Engineer: The target is a coil containing protein from unclassified Zobellviridae: MNIEELVAAISEKKSACRQLDKLIINIETEKVVKIAGAGGYYSHSYHDDGMVDAQLQLLRLHRHELQRDLDSLLKKQETLNLLLSGEGL

The starting binder is a 123-residue nanobody: ELQLVESGGGLVQAGGSLTVSCAASGFLSSPSMMGWSRQAPGKERELVAMIAYSSRAYYADTVEGRFTISRDNAKNTLYLQMNSLKPEDTAMYYCVAADFSVSGGRLSYSNYWGQGTQVTVSG

Where does it sit?

Analyst: On a mostly helical surface, where the target's L20, L23, L58, L59 and L61 lie among polar residues such as K13, Q19, H62 and E65. Numbering runs sequentially along each chain, without an antibody scheme. All structures and binding outcomes here are computed, not measured.

Engineer: With the start as our reference, what is the net effect of V to F at position 102, in CDR3?

Analyst: No net effect is predicted. V102 touches the target's A16, and the larger ring also reaches E12 and S15. Contacts with the target's H62 and L23 are lost elsewhere, possibly cancelling the gain.

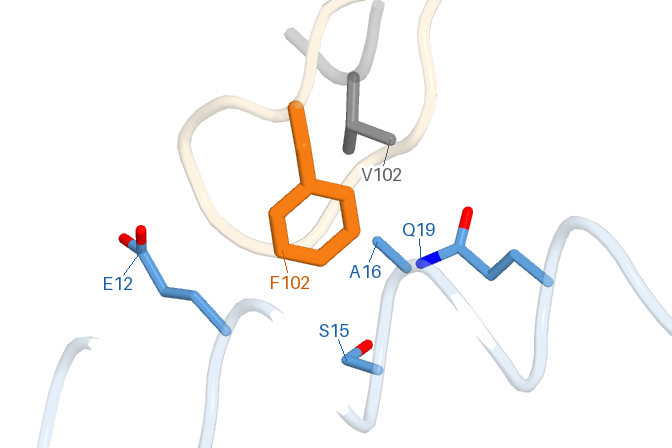
V to F at position 102, old side chain gray and new orange, with target E12, S15, A16 and Q19 in blue. Here and below, any dashes link polar atoms that lie close in one sampled model; only those that persist from model to model count as bonds in the text.

Engineer: Does F to T at position 100, also in CDR3, make a better or a worse binder?

Analyst: Neither; predicted binding stays comparable. F100 rests against the target's A16, L20 and L66, but the threonine variant cannot be placed reliably, so the tie is uncertain and unexplained. F100 stays.

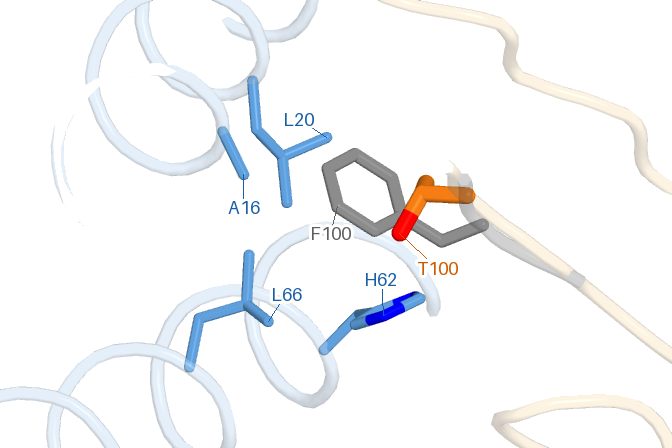
F to T at position 100, with target A16, L20, H62 and L66.

Engineer: Is R to S at position 56, in CDR2, likely to make the binder stickier?

Analyst: No, it is predicted to be less sticky. R56 forms a salt bridge with the target's E65 and lies against the like-charged R68. Losing the bridge may matter in this reference, though the variant has no dependable pose to confirm that.

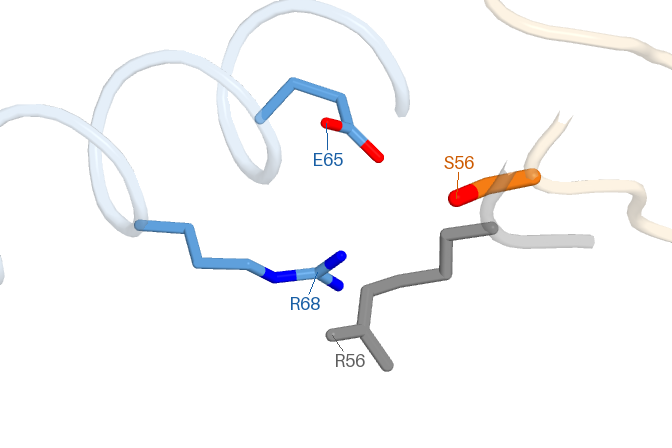
R to S at position 56, with target E65 and R68.

Engineer: How does P to E at position 31, in CDR1, look for binding?

Analyst: Very promising: predicted binding improves greatly. Proline makes no steady contact, whereas glutamate forms a salt bridge with the target's K13 and a backbone hydrogen bond to H62, despite the negative D69 nearby. Replacing proline frees a backbone NH and relaxes the loop's geometry, which may help. The binder's Y109 also gains contacts with the target's L20 and H62. This variant becomes the reference.

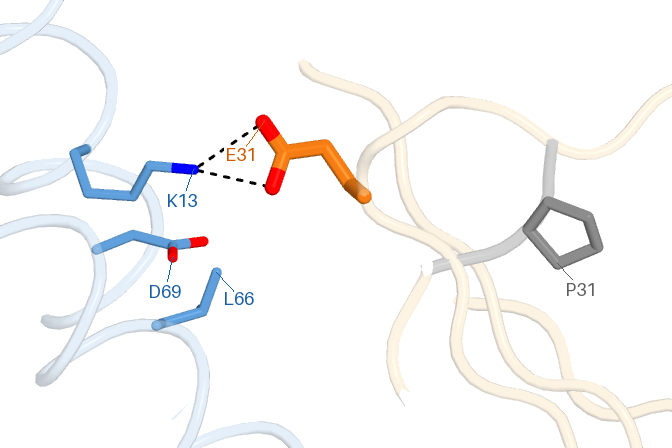
P to E at position 31, the old binder laid onto the new pose, with target K13, L66 and D69.

Engineer: What is the net effect of Y to I at position 109, in CDR3?

Analyst: A large predicted loss. Y109 nestles against the target's L20, L23, L59 and H62, and hydrogen-bonds to that histidine. Isoleucine is hydrophobic but probably too short to span the patch; its own pose is uncertain.

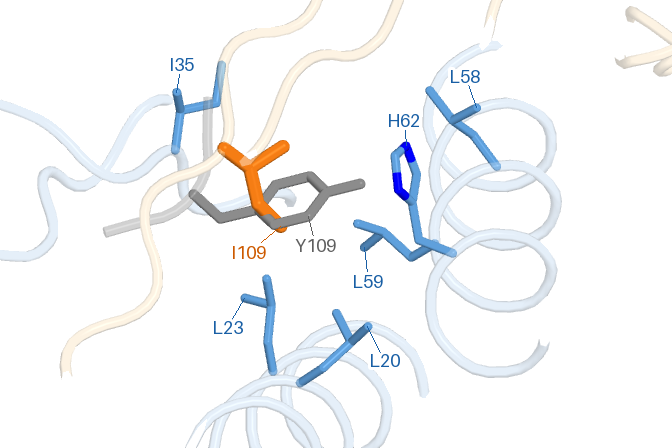
Y to I at position 109, with target L20, L23, I35, L58, L59 and H62.

Engineer: Is the binder better or worse with S to N at position 32, in CDR1?

Analyst: Worse, by prediction. Both residues only graze the target's H62, so the cost may be indirect: the binder's Y109 loses its contact with the target's L20 and its hydrogen bond to H62.

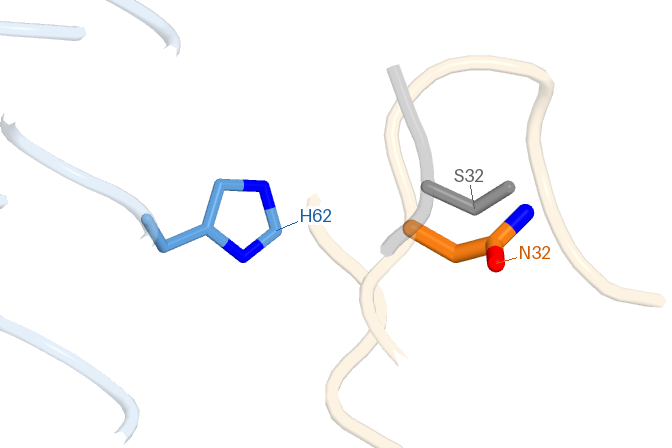
S to N at position 32, with target H62.

Engineer: Would E to K at position 31 make it stickier?

Analyst: No, weaker binding is expected. The backbone hydrogen bond to the target's H62 survives, but the salt bridge to K13 goes. A positive side chain probably makes a poor neighbour for that lysine.

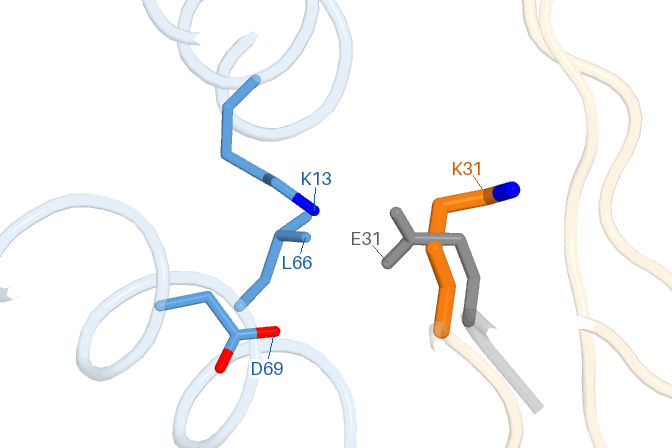
E to K at position 31, with target K13, L66 and D69.

Engineer: How does E to Q at position 31 look?

Analyst: Unremarkable, with predicted binding unchanged. Glutamine keeps the backbone bond to the target's H62 and meets K13 with a hydrogen bond instead of a salt bridge. A compatible polar partner thus seems sufficient, even without a charge. The reference keeps E31.

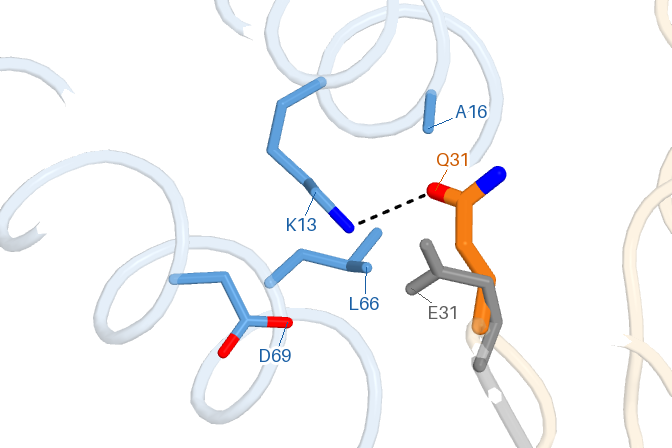
E to Q at position 31, with target K13, A16, L66 and D69.

Engineer: What does Y to T at position 109 do to binding overall?

Analyst: It brings a large computed loss. No trustworthy pose emerges, but threonine is unlikely to cover the target's leucines and reach H62 as tyrosine does. Taken with isoleucine, this suggests that neither hydrophobicity nor a hydroxyl on a short side chain replaces the ring.

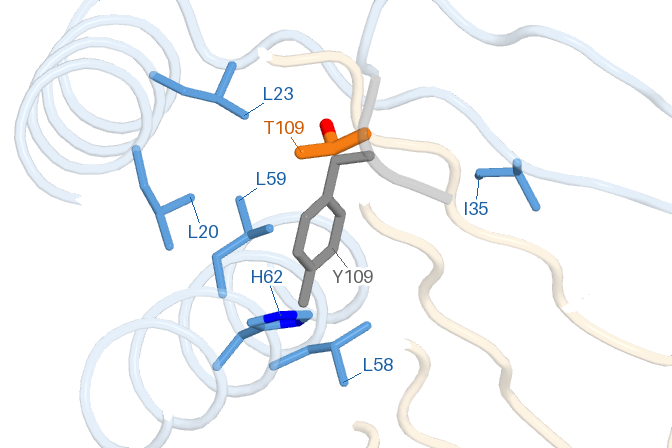
Y to T at position 109, with target L20, L23, I35, L58, L59 and H62.

Engineer: Does M to V at position 33, in CDR1, give a better or a worse binder?

Analyst: A better one, as modelled. Methionine lies against the target's H62 and E65, while valine meets L58, L61 and H62, plausibly a better match for a compact hydrophobic group. The pose shifts too: the binder's framework R45 gains a salt bridge with the target's D48, and the binder's E44 no longer sits near the target's like-charged D53. This is the new reference.

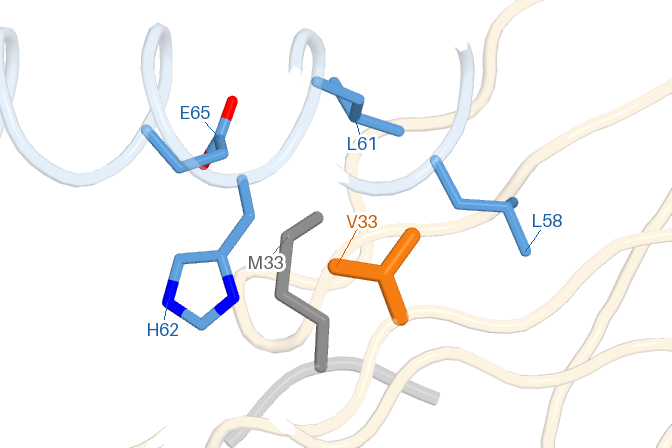
M to V at position 33, with target L58, L61, H62 and E65.

Engineer: Is F to N at position 100 likely to make it stickier?

Analyst: No, it is predicted to be far less sticky. In this reference, F100 contacts the target's Q19, L20, L23 and H62. A small polar amide would presumably cover that surface poorly, but its pose is unresolved. Since threonine ties in the starting design, the ring's value may depend on its surroundings.

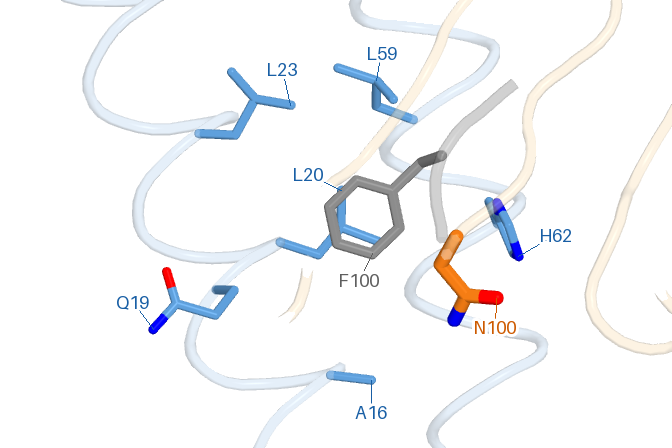
F to N at position 100, with target A16, Q19, L20, L23, L59 and H62.

Engineer: How does V to F at position 102 look on this reference?

Analyst: Promising: predicted binding improves. Valine touches the target's A16 and Q19, while phenylalanine spreads along E12, S15 and A16. The binder's E31 also gains contacts with the target's H62, and the binder's F100 trades the target's Q19 and L20 for L59. The ring meets the same residues as in the earlier tie, so its benefit seems to depend on the changes at 31, 33 or both. The swap joins the reference.

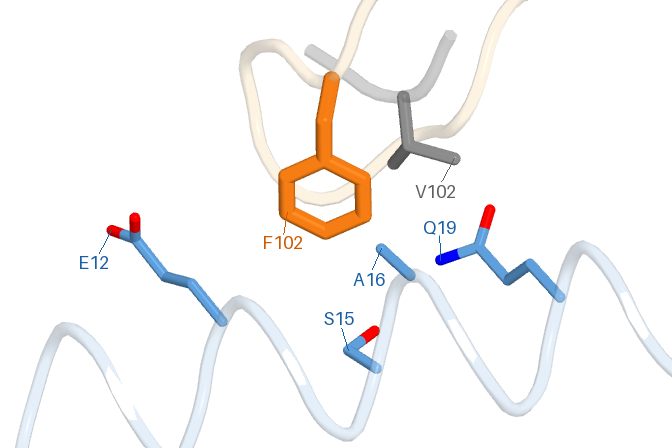
V to F at position 102, with target E12, S15, A16 and Q19.

Engineer: What is the net effect of F to L at position 102?

Analyst: None is predicted. Leucine touches only the target's E12, giving up S15 and A16, so the contacts do not explain the tie. A hydrophobic side chain longer than valine may be enough. F102 stays.

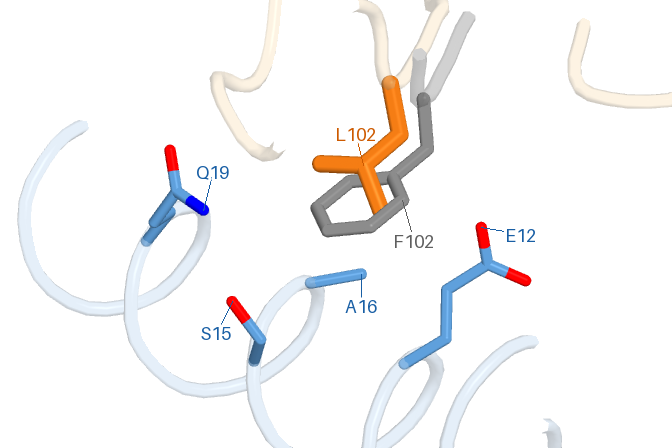
F to L at position 102, with target E12, S15, A16 and Q19.

Engineer: Better or worse with V to I at the binder's position 33?

Analyst: Neither; modelled binding stays comparable. Both branched side chains fit against the target's L58, L61 and H62, suggesting room for one extra carbon but no reward for it. Valine stays.

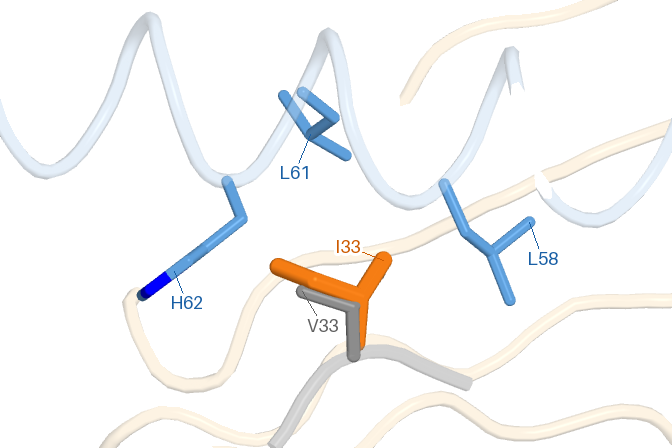
V to I at position 33, with target L58, L61 and H62.

Engineer: Would V to F at position 33 make the binder stickier?

Analyst: No, far weaker binding is predicted. The ring keeps the target's L61 and H62 but trades L58 for E65, which methionine also touches. The binder's E31 loses its backbone bond to the target's H62, and the binder's A52 loses its packing. Phenylalanine is probably bulky enough to disturb its neighbours.

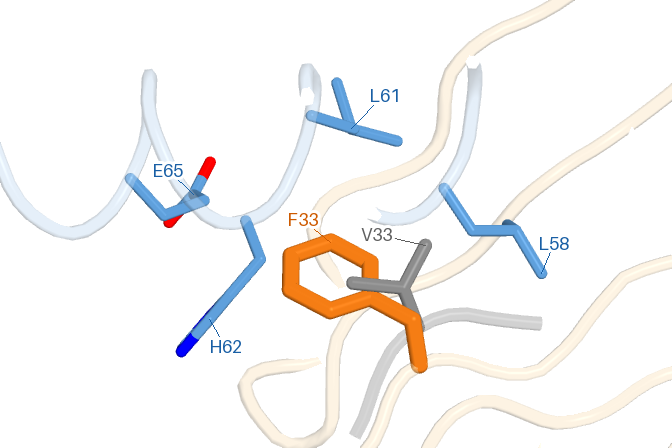
V to F at position 33, with target L58, L61, H62 and E65.

Engineer: How does R to N at position 56 look for binding?

Analyst: Essentially unchanged in the prediction. Asparagine replaces the salt bridge to the target's E65 with a hydrogen bond and removes a positive charge from beside the target's R68. Those effects may balance. R56 stays.

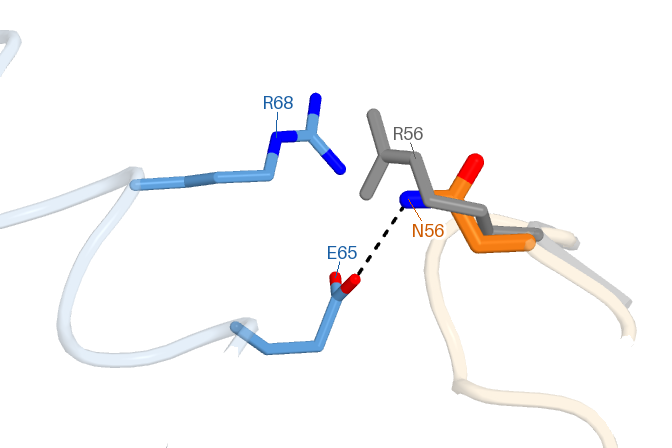
R to N at position 56, with target E65 and R68.

Engineer: What is the net effect of Y to S at position 58, in CDR2?

Analyst: No net effect is expected. Tyrosine leans on the target's L61, while serine has no steady contact. The binder's R56 picks up the target's L61 and H64, perhaps compensating. The reference keeps Y58.

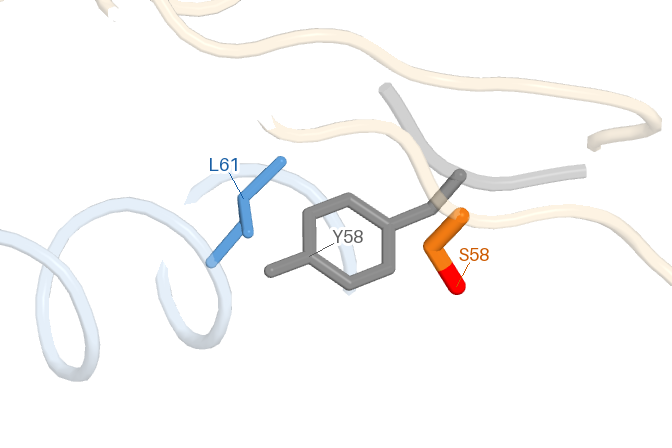
Y to S at position 58, with target L61.

Engineer: Does R to S at position 56 make this reference better or worse?

Analyst: Neither; predicted binding is comparable. Serine gives up the bridge to the target's E65 but hydrogen-bonds to R68. The same swap hurts the starting design, so the need for arginine appears to depend on the rest of the interface. R56 is retained.

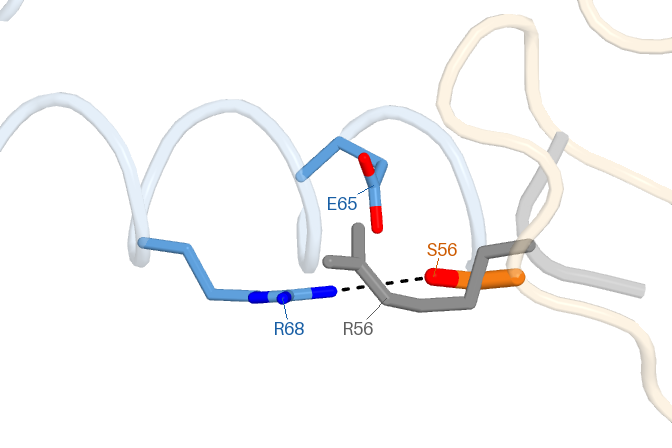
R to S at position 56, with target E65 and R68.

Engineer: Which design is best overall?

Analyst: The one combining P to E at position 31, M to V at position 33 and V to F at position 102. It is predicted to bind far better than the start, with a confidently modelled interface: ELQLVESGGGLVQAGGSLTVSCAASGFLSSESVMGWSRQAPGKERELVAMIAYSSRAYYADTVEGRFTISRDNAKNTLYLQMNSLKPEDTAMYYCVAADFSFSGGRLSYSNYWGQGTQVTVSG

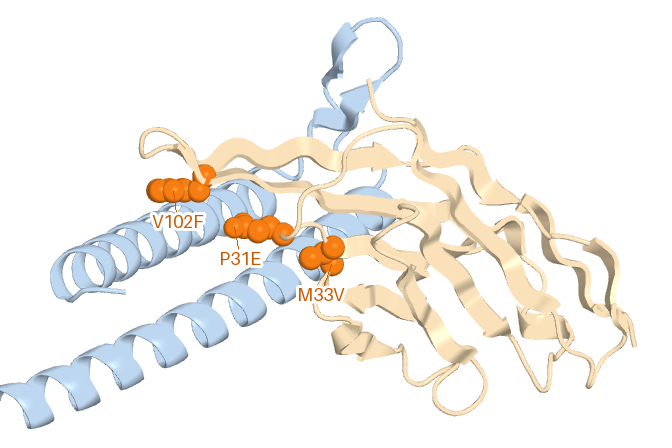
The final complex, target pale blue and binder pale orange, with side chains that differ from the start as orange spheres.

Engineer: What does this target want from a binder?

Analyst: The predictions favor close packing around its H62 and the neighbouring leucines. In CDR1, that means valine or isoleucine at 33, and glutamate or glutamine at 31. The backbone bond from 31 to the target's H62 persists in the final model, whereas the salt bridge to K13 does not.

In CDR3, they favor keeping Y109 against the target's L23 and L59, and F100 against its L59 and H62. With the CDR1 swaps in place, phenylalanine or leucine suits 102. The binder's framework R45, L47 and W113 add contacts but are untested, while positions 56 and 58 each tolerate smaller polar residues in the final design.

The predictions argue against proline or lysine at 31, asparagine at 32 or 100, methionine and especially phenylalanine at 33, and short branched replacements for Y109.